Substitutions in a minibinder against a Pseudomonas FtsK gamma domain-containing protein

The target is an FtsK gamma domain-containing protein from Pseudomonas.

Target sequence: MSIEKCREEFERTNGRDHRRQPPKGTNYIDPMAQADWESFKKGWDQCREALEQSTVSPEVQAMLSFFEAGEAEEIRMAEAFVRESERCSISALQRKFKIGYNRACRLMDRLVALKVVSPIDTEGRRTVLPEQVKP

Starting binder: SLSKKEKKKFIRFLMRQIDAHGKRLVGYMEEDFKKNGPDEETVERYNKIIKLSKKAKRALKKRLKSL

Co-folded model of the target and the binder:
């Protein structure tokens, strides 16, 4: 679960002005919106922690299994995509899979760990690696 | 501790996340079938994922009703 999803739900249900302060954009300009956000996020985090602390519960187990299975399938599709297109940028993953930046970064990290994409080099570049020979 | 109303909002959010992720995965499967044709192994893999999503939603719905 990501802070972006939490913020999306907050802004969907909160009626205040959601403009944010430059340059970072982490805080709302309206102090009432900021206070509401901090309370909402605190409650969100507490509820998430309570669900995770009951980690043997059927609902937590089922959610983890589903997201793990879904992630594995995304990795399979991402490997095929980068090899076919020879594109391995974060933005290419975002567009192809219609996912946010943080999720695309995590997906890229998985592709690097699986040796599908090279680690970022000294010039900030990544390359698609040759497919490994099967044993 | 969270209020009952806040817990319900969070559970509904989790159910929407499961639905959104499932829709993306079904889209991936459909794209693969257009390129490569359907195959039994891929269908079975996605059926298992669909079963997991249903299990997760049932558990969350049960929790939602108990609040």
């Amino acid at each position: 679960m990501s802070i972006e999803k939490c913020r999306e739900e907050f802004e969907r249900t909160n009626g205040r002005d959601h403009r944010r302060q430059p340059p970072k954009g982490t805080n709302y300009i309206d102090p009432m919106a900021q206070a509401d956000w901090e309370s909402f996020k605190k409650g969100w985090d507490q509820c998430r922690e309570a669900l995770e602390q009951s980690t043997v519960s059927p609902e937590v187990q089922a959610m983890l299994s589903f997201f793990e299975a879904g992630e594995a399938e995304e990795i399979r599709m991402a490997e095929a995509f980068v090899r076919e297109s020879e594109r391995c940028s974060i933005s290419a993953l975002q567009r192809k899979f219609k996912i946010g930046y943080n999720r695309a970064c995590r997906l890229m990290d998985r592709l690097v760990a699986l040796k599908v994409v090279s680690p970022i080099d000294t010039e900030g570049r990544r390359t698609v690696l040759p497919e490994q020979v099967k044993p | 501790s969270l209020s009952k109303k806040e817990k319900k909002k969070f559970i509904r959010f989790l159910m929407r996340q499961i639905d959104a992720h499932g829709k993306r995965l079904v889209g991936y499967m459909e794209e693969d079938f257009k390129k490569n044709g359907p195959d039994e192994e891929t269908v079975e893999r996605y059926n298992k994922i669909i079963k997991l999503s249903k299990k997760a939603k049932r558990a969350l719905k049960k929790r939602l009703k108990s609040l």

Nothing here is measured: the structures and all effects on binding are computed predictions.

The first candidate changes binder serine 1 to tyrosine and arginine 63 to aspartate. It scores below the starting design, which remains the reference. Ser1 only grazes target Gln46, while Arg63, on the second helix, forms a salt bridge with target Glu59. The candidate cannot be placed reliably on the target. Aspartate may repel Glu59, but the two substitutions cannot be judged separately.

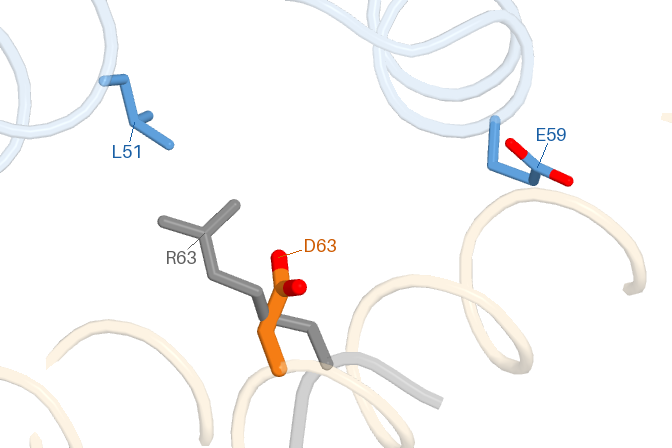
Arginine 63 to aspartate, with the old side chain gray, the new one orange, and target Leu51 and Glu59 blue. Here and below, any dashes link polar atoms that lie close in one sampled model; the text counts only contacts that most of the models share.

Changing arginine 45 to threonine is expected to reduce affinity. On the second helix, Arg45 pairs with target Glu73 and lies against target Arg76, despite sharing its charge. No dependable arrangement emerges with threonine, which is short, neutral and unable to supply that salt bridge.

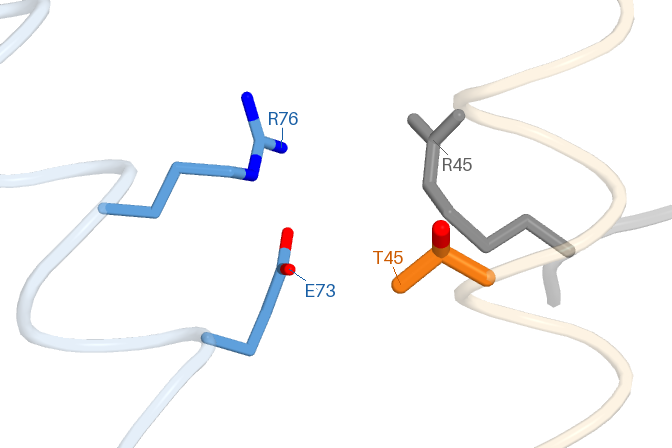
Arginine 45 to threonine, beside target Glu73 and Arg76.

With phenylalanine 13 to glutamine, on the first helix, predicted binding is essentially unchanged, and the reference stays. The ring rests against target Lys5, Glu9 and Trp44, whereas glutamine finds no lasting partner. Binder Leu2 and Phe10 also lose contacts, while Ile49 gains one with target Glu73. The ring's packing appears dispensable.

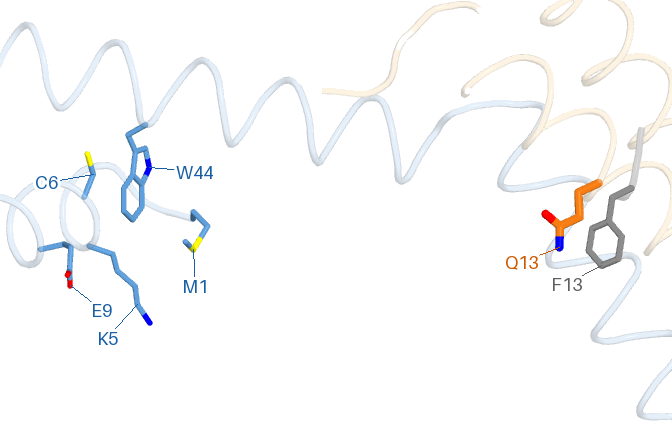
Phenylalanine 13 to glutamine, near target Lys5, Glu9 and Trp44.

The next candidate combines glutamine 17 to glutamate with arginine 45 to glutamate. Predicted binding is sharply reduced. In the reference, Gln17 on the first helix hydrogen-bonds to target Lys5. The new geometry is uncertain, but Glu45 would plausibly turn attraction to target Glu73 into repulsion. That fits the threonine result, though Glu17 may contribute too.

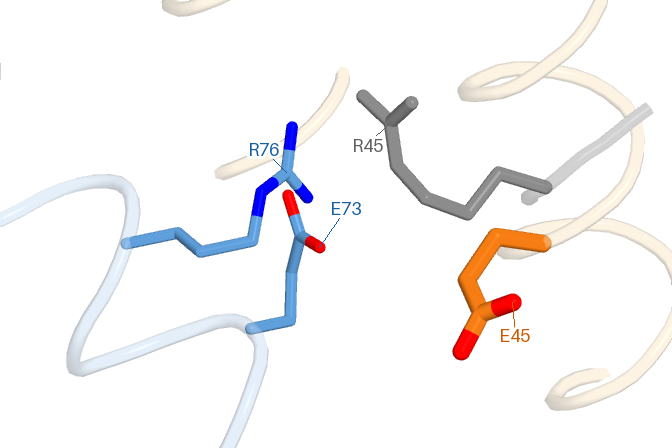
Arginine 45 to glutamate, beside target Glu73 and Arg76.

Glycine 22 to isoleucine is expected to enhance affinity, and this candidate becomes the reference. Glycine, in the first helix, hardly reaches target Phe66; isoleucine sets a hydrophobic side chain against the ring and may also steady the helix. Binder Leu25 gives up its own contact with Phe66, and binder Tyr28 moves its hydrogen bond from target Glu74 to the backbone of target Phe97.

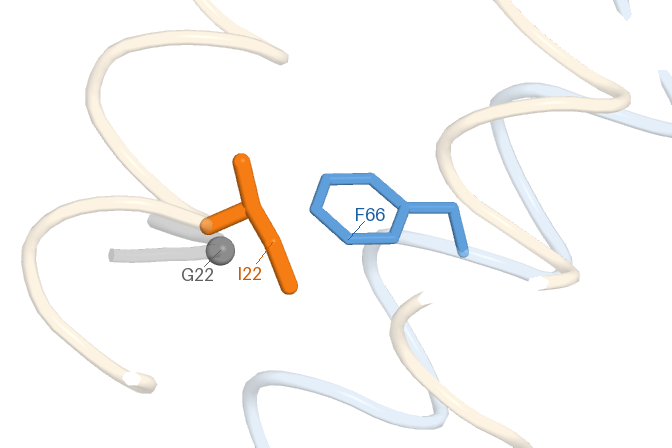
Glycine 22 to isoleucine, beside target Phe66.

Phenylalanine 10 to leucine scores level with the reference and is not kept. This first-helix position trades contacts with target Cys47 and Leu51 for one with Gly43, suggesting that either hydrophobic side chain serves.

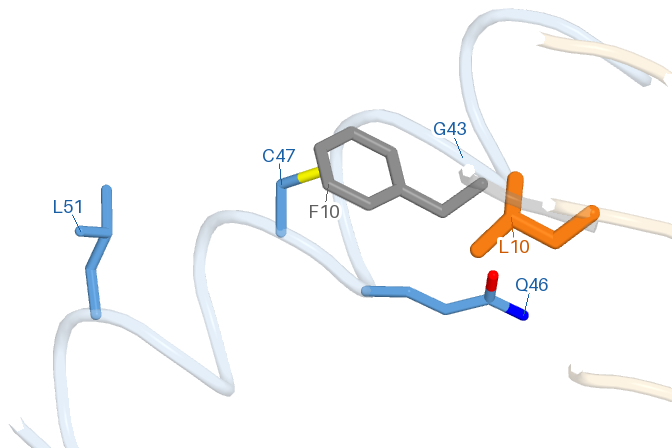
Phenylalanine 10 to leucine, near target Gly43, Cys47 and Leu51.

Changing tyrosine 28 to serine is expected to reduce affinity greatly. Tyr28, on the first helix, leans on target Phe97 as well as hydrogen-bonding to its backbone. Serine yields no trustworthy model of the complex. It retains a hydroxyl, so the likely loss is the ring's reach and packing surface.

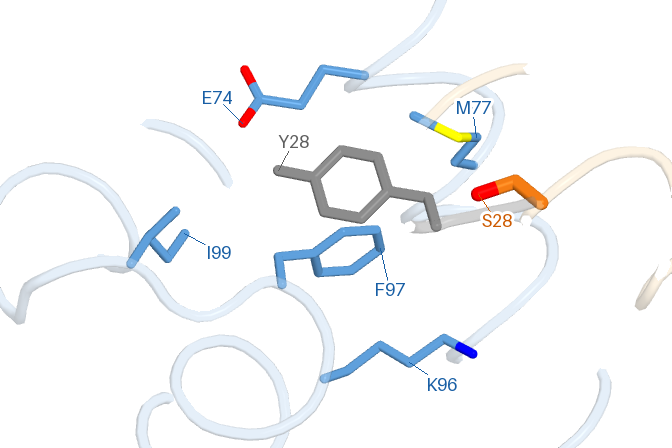
Tyrosine 28 to serine, near target Glu74, Met77 and Phe97.

Arginine 24 to glutamate scores far below the reference. Arg24, one helical turn before Tyr28, forms a salt bridge with target Glu74 but sits near the positive target Arg103. Glutamate instead pairs with target Arg12 and Arg103, while binder Phe10 loses touch with target Leu51. The new pairs look favorable, so the contacts do not readily explain the drop; perhaps the link to Glu74 matters more.

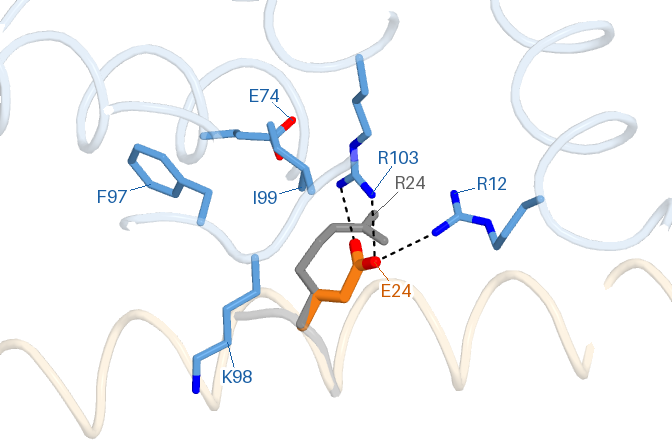
Arginine 24 to glutamate, among target Arg12, Glu74 and Arg103.

For leucine 60 to isoleucine, predicted binding is much reduced. Leu60, late in the second helix, only brushes target Glu59, and the candidate has no reliable placement, so contacts offer little explanation. Isoleucine branches next to the backbone, which may suit this helix poorly.

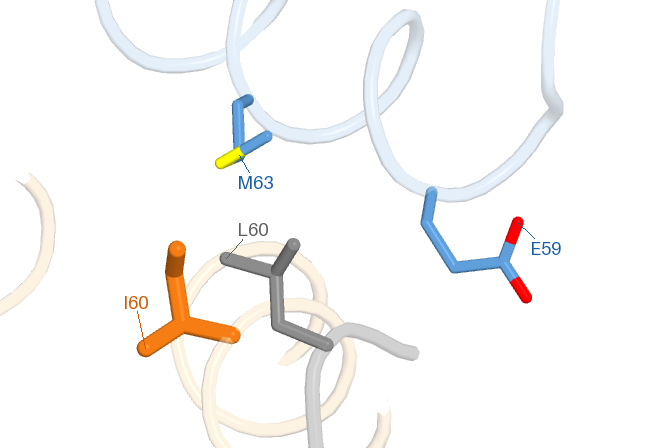
Leucine 60 to isoleucine, near target Glu59 and Met63.

Alanine 59 to leucine improves predicted binding and joins Ile22 in the reference. Alanine touches target Glu59; leucine keeps that contact and extends to target Pro58. Covering the proline's nonpolar ring probably accounts for the gain.

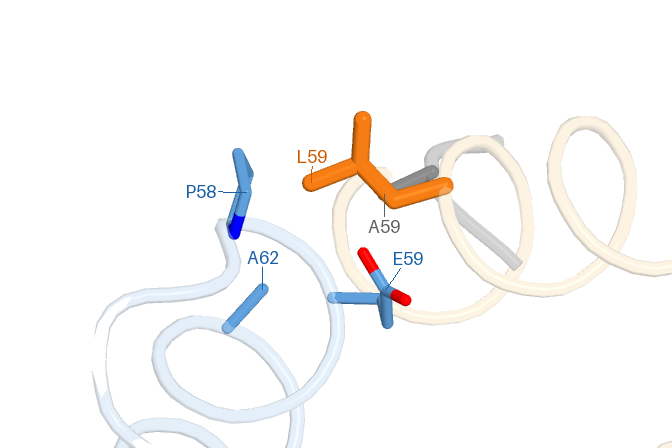
Alanine 59 to leucine, near target Pro58, Glu59 and Ala62.

The candidate with leucine 52 to lysine scores far below the reference. From the second helix, Leu52 lies against target Ser65 and Phe66. Lysine hydrogen-bonds to Ser65 and packs against target Phe66 and Ala69. A charge beside nonpolar surface could be costly, but these contacts do not account for so large a fall.

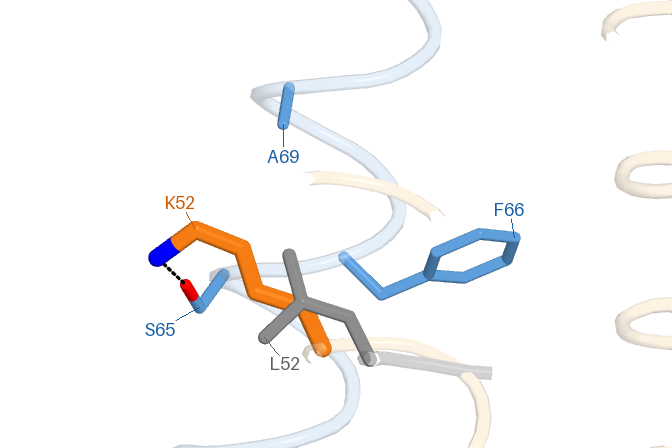
Leucine 52 to lysine, near target Ser65, Phe66 and Ala69.

Histidine 21 to glutamate and leucine 60 to phenylalanine come together next. The pair is expected to enhance affinity, and both are carried forward. On the first helix, His21 touches target Phe66, Phe67, Gly70 and Glu74; glutamate keeps the contacts with both rings and adds a salt bridge to target Arg103. Phe60 retains leucine's contact with target Glu59 and reaches target Met63, which binder Ala56 now touches too. Charge pairing and fuller hydrophobic packing are both plausible causes, and neither is tested alone.

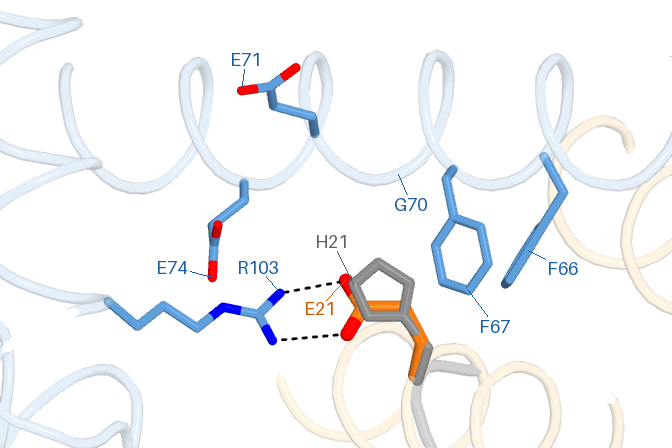
Histidine 21 to glutamate, near target Phe66, Phe67, Glu74 and Arg103.

Serine 1 to glycine leaves predicted binding about the same, and serine stays. Neither residue, at the binder's tip, holds a steady contact with the target.

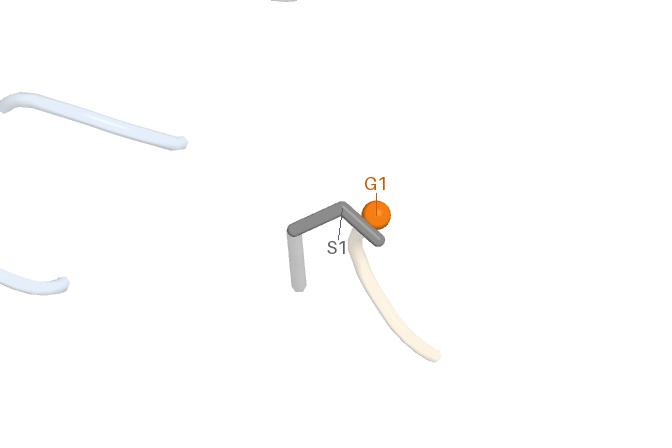
Serine 1 to glycine, with no target residue close enough to draw.

Leucine 52 to lysine is now tried on the reference carrying Glu21 and Phe60. It scores about level and is not adopted. Lysine again hydrogen-bonds to target Ser65 and lies against Phe66 and Ala69. The same local contacts accompany a very different outcome, suggesting that this substitution's cost depends on the rest of the binder.

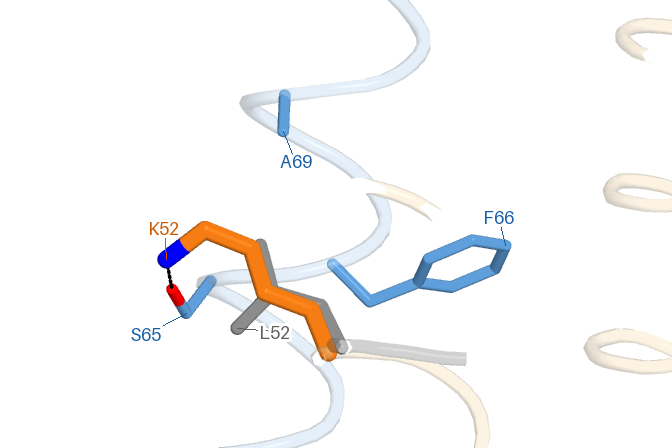
Leucine 52 to lysine, again with target Ser65, Phe66 and Ala69.

Reverting isoleucine 22 to glycine leaves predicted binding roughly unchanged, so the reference keeps Ile22. Position 22 largely loses target Phe66, but binder Leu25 regains it. That compensation, perhaps supported by the substitutions adopted since, may explain why isoleucine matters less than it did at first.

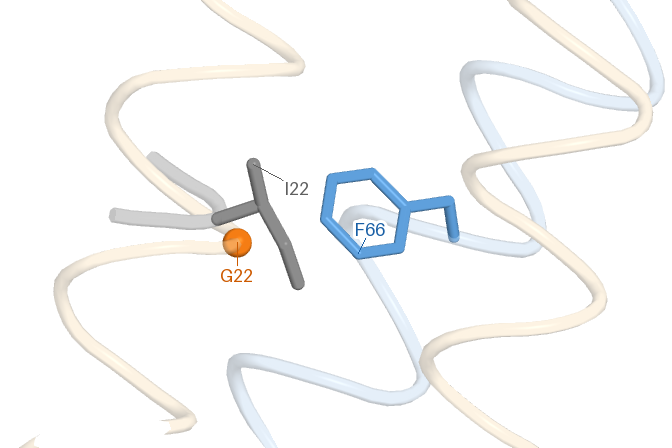
Isoleucine 22 to glycine, beside target Phe66.

Tyrosine 28 to phenylalanine scores above the reference and is adopted. Removing the hydroxyl ends this residue's hydrogen bonds to target Glu74 and the Phe97 backbone. The ring stays against Phe97 and now meets target Met77, while binder Arg24 takes over the backbone bond and binder Lys35 loses its salt bridge to target Glu84. Together with the serine result, this suggests that the ring matters more than the hydroxyl.

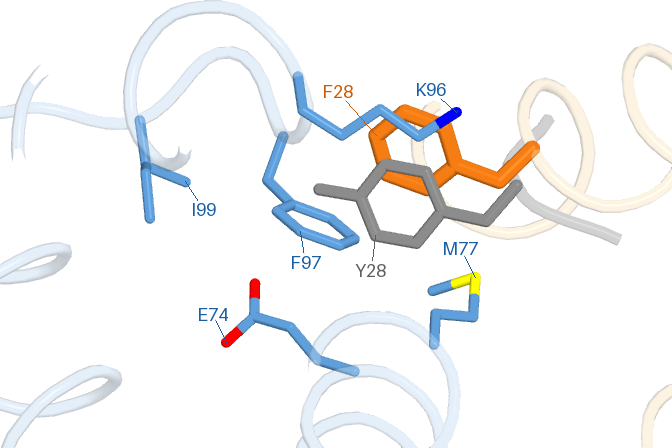
Tyrosine 28 to phenylalanine, near target Glu74, Met77 and Phe97.

Combining lysine 55 to tryptophan with phenylalanine 60 to tyrosine reduces predicted binding. Trp55 rests on target Ala62, which lysine scarcely reaches, and Tyr60 keeps phenylalanine's contacts with target Glu59 and Met63. Binder Ala56 loses its contact with Met63, although other contacts appear farther away. Either tryptophan's bulk or tyrosine's hydroxyl could disturb the local fit.

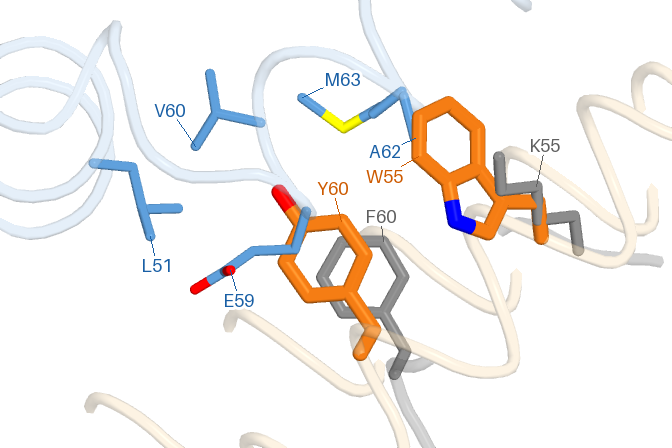
Lysine 55 to tryptophan and phenylalanine 60 to tyrosine, near target Glu59, Ala62 and Met63.

The best design carries Glu21, Ile22, Phe28, Leu59 and Phe60. It scores far above the start, and its interface is predicted with confidence.

Final binder: SLSKKEKKKFIRFLMRQIDAEIKRLVGFMEEDFKKNGPDEETVERYNKIIKLSKKAKRLFKKRLKSL

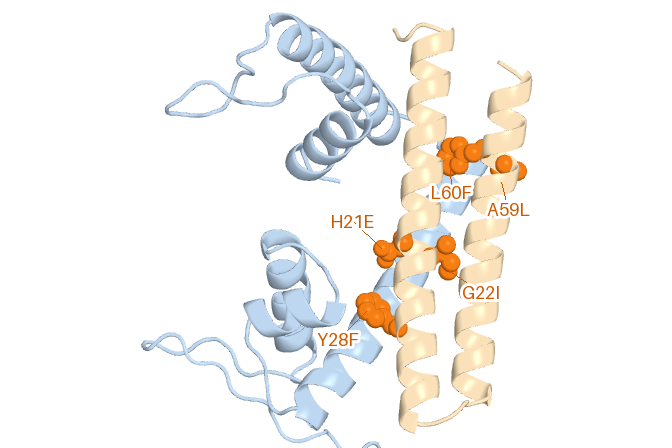
The final complex, with the target pale blue, the binder pale orange, and side chains that differ from the start as orange spheres.

The predictions favor a binder that covers target Met63, Phe66 and Phe67 with hydrophobic side chains from both helices, here Leu14, Ile18, Ile22, Ile49, Leu52 and Phe60. They also favor phenylalanine at 28 against target Met77 and Phe97, and leucine at 59 against target Pro58. Around this packing, the preferred design matches charges: binder Arg24, Arg45 and Arg63 meet target Glu74, Glu73 and Glu59, respectively, and binder Glu21 meets target Arg103. The benefit of Glu21 and Phe60 is seen only as a pair.

The predictions argue against replacing those arginines, most directly at 24 and 45, and against serine at 28, isoleucine at 60, or Trp55 combined with Tyr60. Lysine at 52 is neutral at best. Glycine at 1, leucine at 10 and glutamine at 13 are tolerated, with no expected gain in affinity.